# A nanobody against a DUF3303 protein

The surface this nanobody covers combines a helical face with neighboring strands, offering both charged and aromatic side chains. It belongs to a DUF3303 domain-containing protein from a Chloroflexota bacterium. Nobody has measured binding here: every structure and outcome is computed.

Target: MLNLVFRYQNETQANAEFKRQVEYLKEGPGIEVVRAEWRNADDGLWGFAVQGTGSEGNTVCGFAGVRGNTLTILVVDGPPDPSVEELFGALVERTLQ

Starting nanobody: QVQLQESGGGLVQAGGSLRLSCAASGSISNIIDMDWDRQAPGKQRELVATITNSGSTDYADSVKGRFTISRDNAKNTVYLQMNSLKPEDTAVYYCNAWVVTRGGSFNDYWGQGTQVTVSS

Structure prediction before any mutation:
């Protein structure tokens, strides 16, 4: 599990990195992406989540979210088990709060 | 789908001014950033200015103090006021927008560009 929080000097720098992370997630290097979805909140949070399968048949989930000058990156990688997706969902929901 | 249309380019003498506009239309729920990029012949495209939906801005060093980006969120339109133009500002100027569509997709879109030519 990877949960990183970055602070930037300003909103434009955070958004620039967020957009790069969205492009990275859409391409899904090293995974076969099964689902990708936009996640958001009315308070100016922008979020993008993907779910896919790694080369070993593992479950890989990734999320990038931006609010103000703060970027959050979540990655959950584990066996093909519902607990992987449940952990990911809980972490994303906490970020959207 | 989503379309971006630039306007306002043209030929101007050094020291002059131009105002570029770019209107986004189509199935738009929201737009995060709107940017102006430019590409001169034989050069790589470069970011000129960016503006967030909250109004935060940033500029390339080469245009700071001379160019001003602004947006009208109600019209999904971005502007670039270009003052004190120099021959090195000669380029095709492109509008870019990061759009959440009404169908929930999230993509960037580009206009076809507008030529700005600054003569000495």

Numbering runs sequentially along each chain, without an antibody scheme. Mutations always belong to the binder, and each mutant is built on and compared with the running best, initially the starting nanobody.

## The helical face and its flanks

Binder S56, in CDR2, hydrogen-bonds to target E11. F106, in CDR3, rests against target F18, V22 and W38, its backbone bonded to K26. What does S56D/F106L do to binding?

Prediction: It weakens binding greatly. No reliable pose emerges. Aspartate may repel E11, and leucine may fill the hydrophobic patch less well.

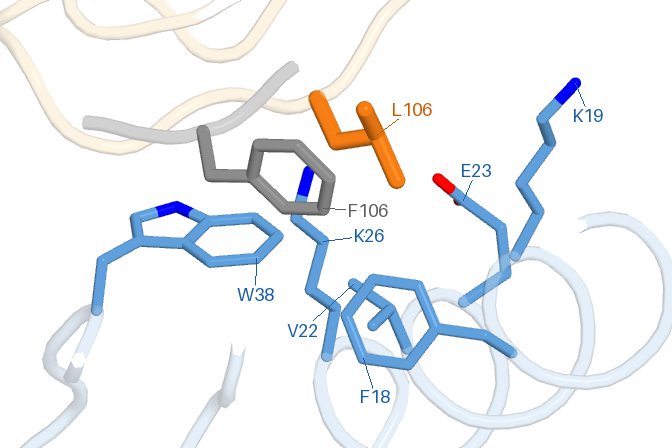
F106L near target F18, V22 and W38, with the old side chain gray, the new one orange and target residues blue. Here and below, any dashes link polar atoms that lie close in one sampled model; only those that persist from model to model count as bonds in the text.

Binder N53, in CDR2, grazes target W46, while W98, in CDR3, lies against target K19 and E23. What is the expected outcome of N53F/W98F?

Prediction: Probably improved binding, and both mutations carry forward. F53 stacks against W46, and F98 meets F18, K19 and V22. The pose shifts, with binder D108 replacing D33 and D35 as K19's salt-bridge partner. Better hydrophobic packing is a plausible cause.

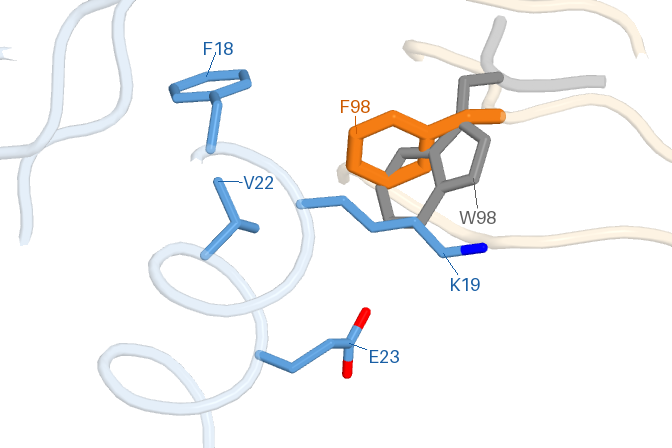
W98F beside target F18, K19, V22 and E23.

Binder N30, in CDR1, touches target W46, and S56 bonds to target E11. How does N30Y/S56I compare with the running best in affinity?

Prediction: It falls short. Y30 reaches both W38 and W46, but I56 cannot hydrogen-bond to E11, a loss that may outweigh the added packing.

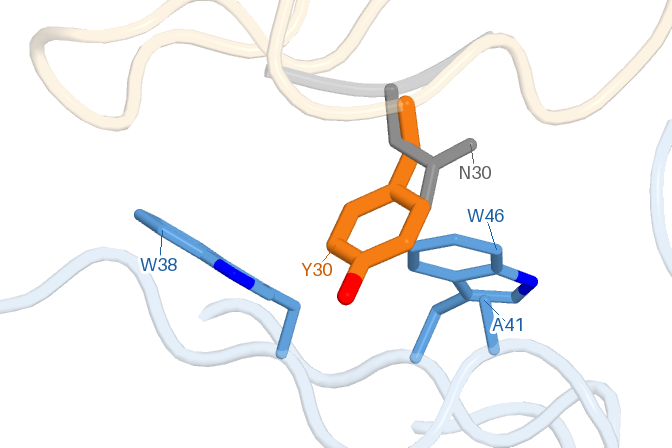
N30Y near target W38 and W46.

Binder D33, in CDR1, hydrogen-bonds to target N15, and F106 now also touches target F48. What does D33N/F106L do to binding?

Prediction: It weakens binding sharply. L106 keeps the same partners, while N33 hardly reaches N15. The missing bond may matter, as may leucine's smaller surface.

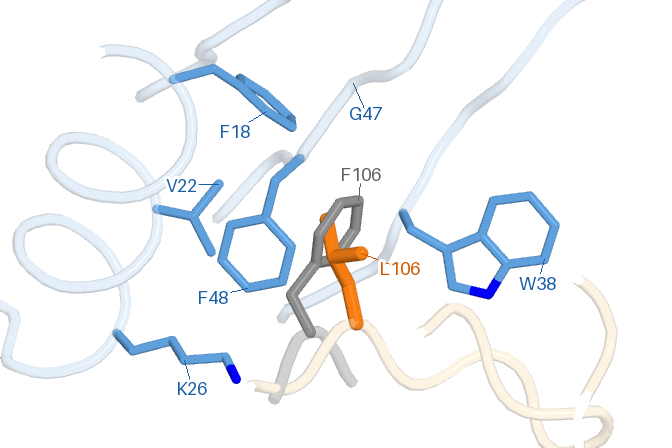
F106L among target F18, V22, W38 and F48.

Binder S56 bonds to target E11, and D108, in CDR3, pairs with target K19. What should we expect from S56D/D108L?

Prediction: Probably much diminished binding. D56 bonds to the backbone of E11 but brings like charges together. L108 loses steady contact, though binder D33 recovers its bridge to K19. Repulsion at E11 would fit both aspartate mutants.

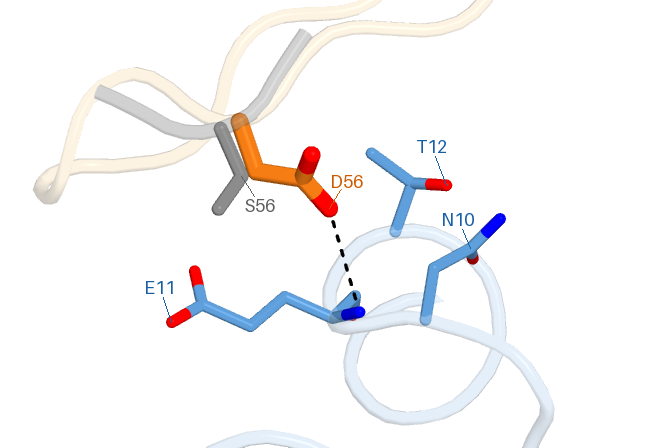
S56D beside target N10, E11 and T12.

Binder N30 leans on target W46, and F106 occupies the patch around target F18. How does N30S/F106L compare in affinity?

Prediction: It falls far short. S30 still touches W46, but L106 misses F48. Every mutant carrying F106L fares badly, suggesting that the ring matters, although it never changes alone.

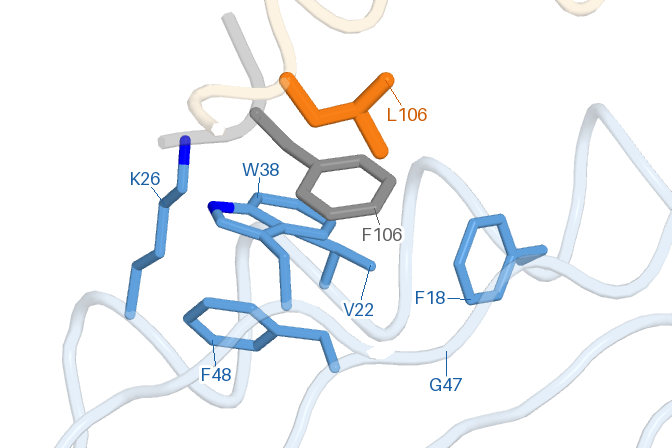
F106L with target F18, V22, W38 and F48.

## Around target E11 and the interface rim

Binder T52, in CDR2, bonds to target E11 and touches T12. F98 covers target F18, K19 and V22. What does T52Y/F98D do to binding?

Prediction: It weakens binding severely, leaving no dependable pose. Tyrosine may be too bulky here, and aspartate puts a charge against largely nonpolar surface.

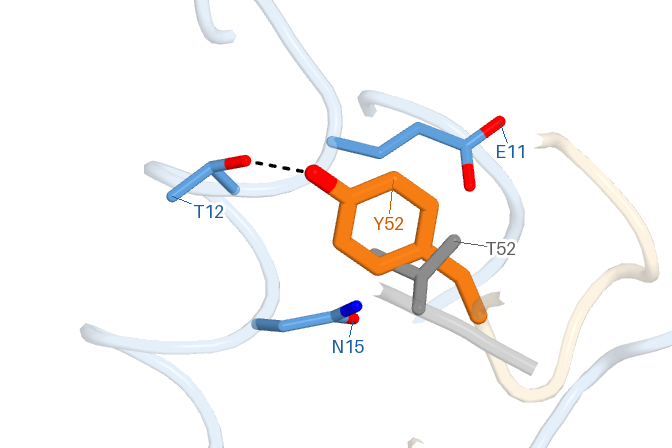
T52Y near target E11, T12 and N15.

Binder N30 contacts target W46, while S54, in CDR2, hydrogen-bonds to target E11. What is the likely outcome of N30R/S54F?

Prediction: Probably much diminished binding. The model cannot place this mutant with confidence. Both side chains grow, so crowding is possible, and phenylalanine lacks serine's bonding hydroxyl.

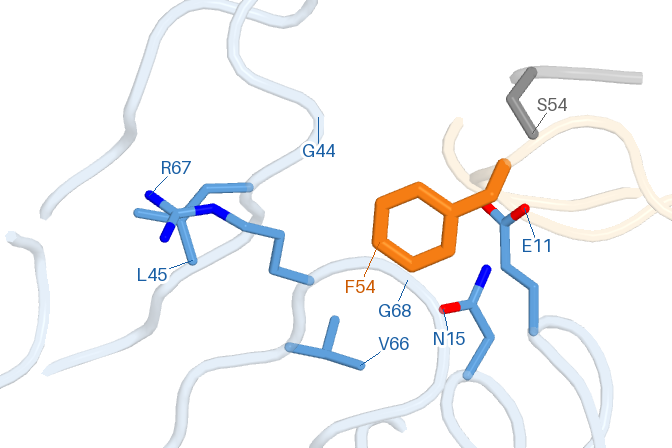
S54F, laid onto the earlier design's pose, near target E11, N15 and V66.

Binder I32, in CDR1, and F53 both sit against target W46. How does I32V/F53T compare in affinity?

Prediction: It falls short. V32 keeps W46, but T53 has no lasting contact, and binder D33 loses target N15. The smaller side chains probably support the loops less well.

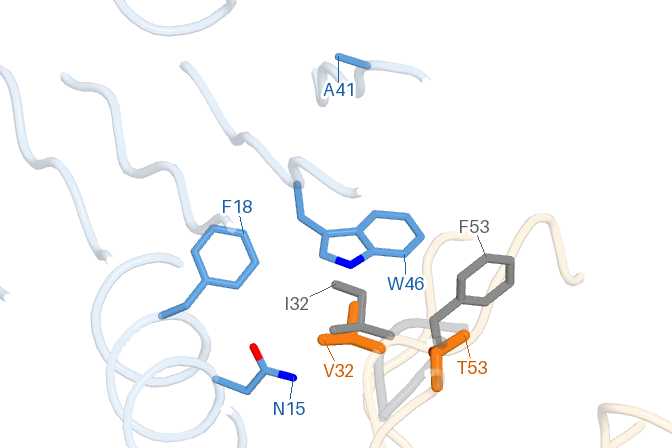
I32V/F53T near target N15, F18 and W46.

Binder G104, in CDR3, skims target A36 and W38, while D108 pairs with target K19. What does G104S/D108E do to binding?

Prediction: It weakens binding. S104 only brushes W38, and E108 loses the salt bridge. Keeping a charge evidently need not preserve its pairing, since reach also changes.

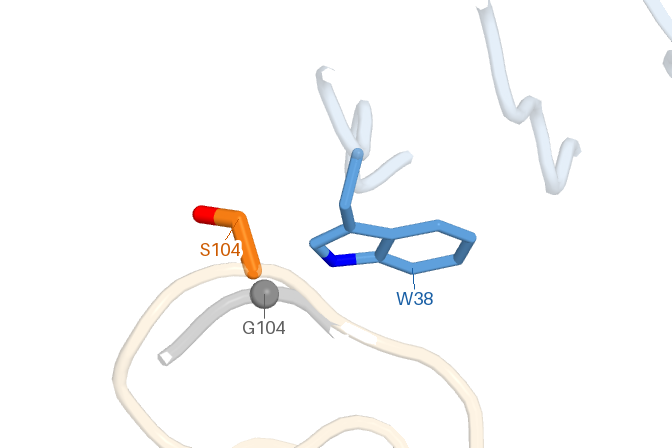
G104S beside target W38.

## Around target W38 and W46

Binder T57, in CDR2, scarcely meets target T12, and V100, in CDR3, contacts target W38 and W46. What is the expected outcome of T57N/V100M?

Prediction: Probably improved binding, and both mutations are kept. M100 extends along target A36, E37 and W38, while binder F53 gains W38. N57 stays marginal, so methionine's flexible reach is the likelier, though unproven, explanation.

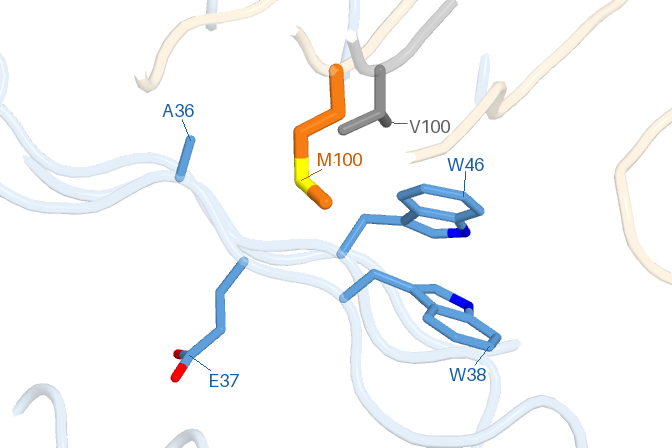
V100M among target A36, E37, W38 and W46.

Binder N30 now touches target W38 and W46, and I32 touches target N15, F18 and W46. How does N30G/I32F compare in affinity?

Prediction: It outperforms the running best and replaces it. F32 adds target K19 and V66 to its neighbors. G30 largely withdraws, while binder S29 forms hydrogen bonds to W38. Some packing is lost elsewhere, but the ring may fill the space between helix and strands, with glycine letting CDR1 adjust.

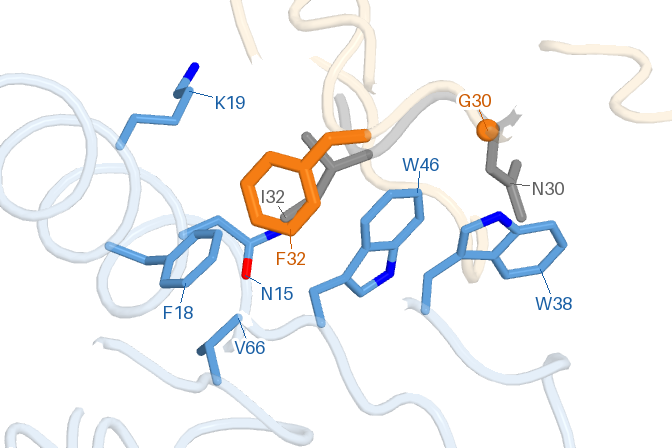
N30G/I32F with target N15, F18, K19, W38, W46 and V66.

Binder S56 bonds to target E11, and F98 rests on target K19 and V22. What does S56H/F98W do to binding?

Prediction: It weakens binding. H56 spreads across target N10, E11 and T12 without the hydrogen bond, and W98 adds E23. Broader contact may not repay the lost bond.

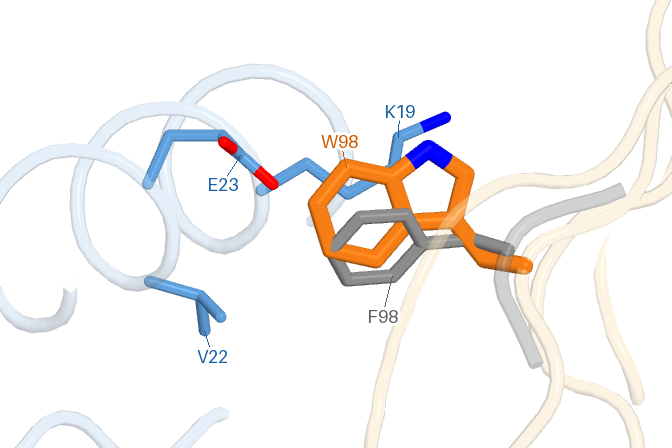
F98W beside target K19, V22 and E23.

Binder S29, in CDR1, bonds to target W38 through backbone and side chain, while F53 lies against target W38 and W46. What should we expect from S29R/F53S?

Prediction: Probably diminished binding. R29 touches W38 without those bonds, S53 trades aromatic packing for a hydrogen bond to W46, and binder M100 leaves A36 and E37. These tryptophans seem better served by the previous pair.

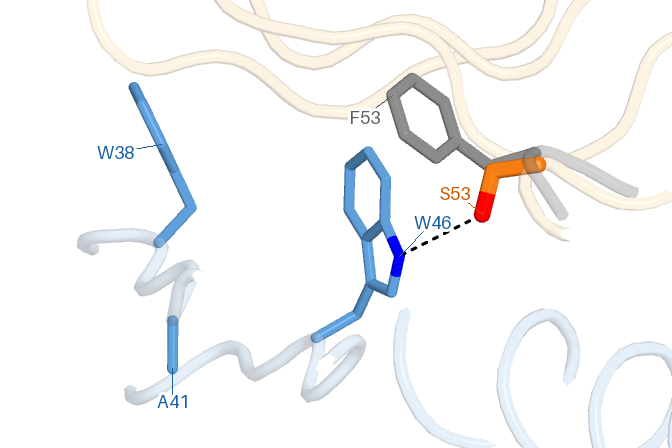
F53S near target W38, A41 and W46.

## Beside target N15 and K19

Binder F32 nestles among target N15, F18, K19, W46 and V66, and M100 contacts target A36, E37 and W46. How does F32R/M100L compare in affinity?

Prediction: It falls far short. R32 bonds to N15 but loses K19 and V66, and L100 loses W46. Binder D108 takes over the K19 salt bridge from D33. A positive charge probably suits this partly hydrophobic site beside a lysine poorly.

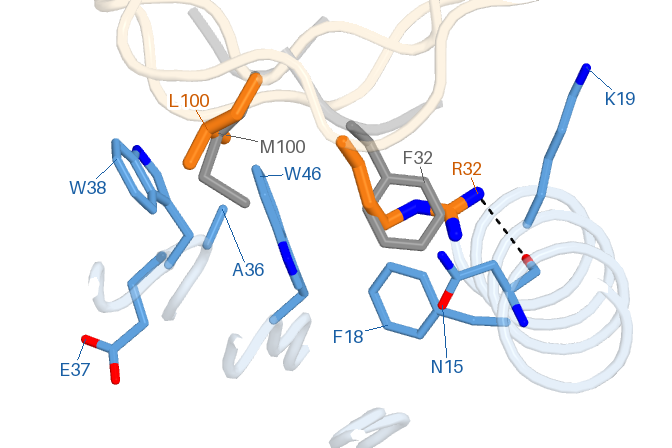
F32R/M100L with target N15, F18, K19, A36, E37 and W46.

Binder F32 occupies that same site, and F53 covers target W38 and W46. What does F32Y/F53Y do to binding?

Prediction: It weakens binding greatly. Both rings keep their partners, Y32 bonds to N15, and Y53 adds target A41. However, binder S29 loses a hydrogen bond to W38, and T52 its bond to E11. The hydroxyls may nudge the loops, though the contacts hardly explain so large a drop.

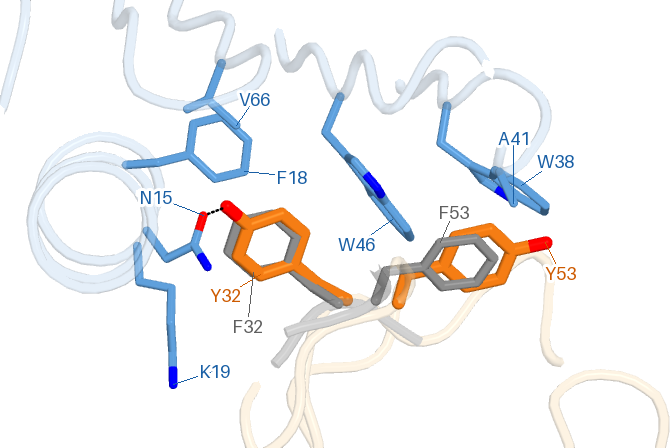
F32Y/F53Y among target N15, F18, W38, A41 and W46.

Binder D33 bonds to target N15 and pairs with K19, while F98 touches target K19 and V22. What is the expected outcome of D33R/F98L?

Prediction: Probably much diminished binding, with no trustworthy pose. Arginine likely turns attraction to K19 into repulsion, and leucine removes a flat packing surface.

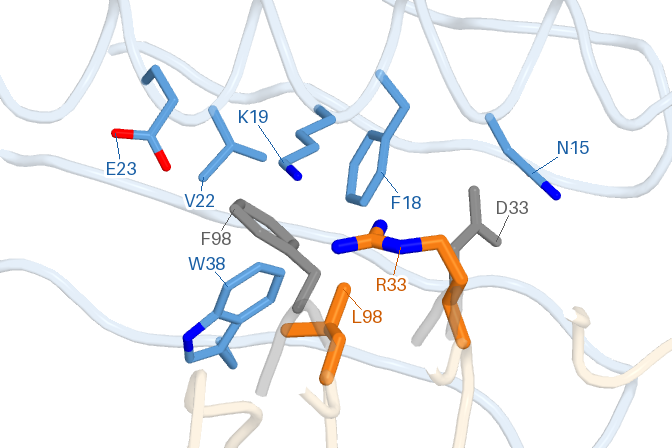
D33R/F98L near target N15, K19 and V22.

## The whole interface

The best design carries N30G/I32F/N53F/T57N/W98F/V100M. It is predicted to bind far better than the starting nanobody, with a confidently modelled interface.

Final nanobody: QVQLQESGGGLVQAGGSLRLSCAASGSISGIFDMDWDRQAPGKQRELVATITFSGSNDYADSVKGRFTISRDNAKNTVYLQMNSLKPEDTAVYYCNAFVMTRGGSFNDYWGQGTQVTVSS

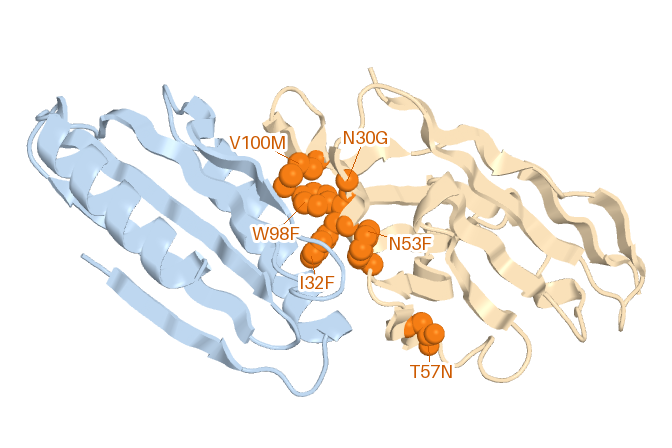
The final complex, with the target pale blue, the binder pale orange and side chains that differ from the start as orange spheres.

Because mutations came in pairs, individual preferences remain inferences. The predictions favor phenylalanine at binder positions 32, 53, 98 and 106, covering the target's F18, V22, W38, W46, F48 and V66, with methionine at 100 reaching the strand at A36 and E37.

Around that core, they favor small hydroxyl side chains at binder 52, 54 and 56 for target E11, aspartate at 33 for target N15 and K19, and serine at 29, beside glycine at 30, for target W38. The binder's CDR3 also hydrogen-bonds to target K26.

They disfavor negative charge beside target E11, positive charge beside target K19, bulky replacements for the small hydrogen-bonding residues, and shrinking the phenylalanines or making them polar. Even tyrosine, placed at binder 32 and 53 together, is a poor substitute in the model.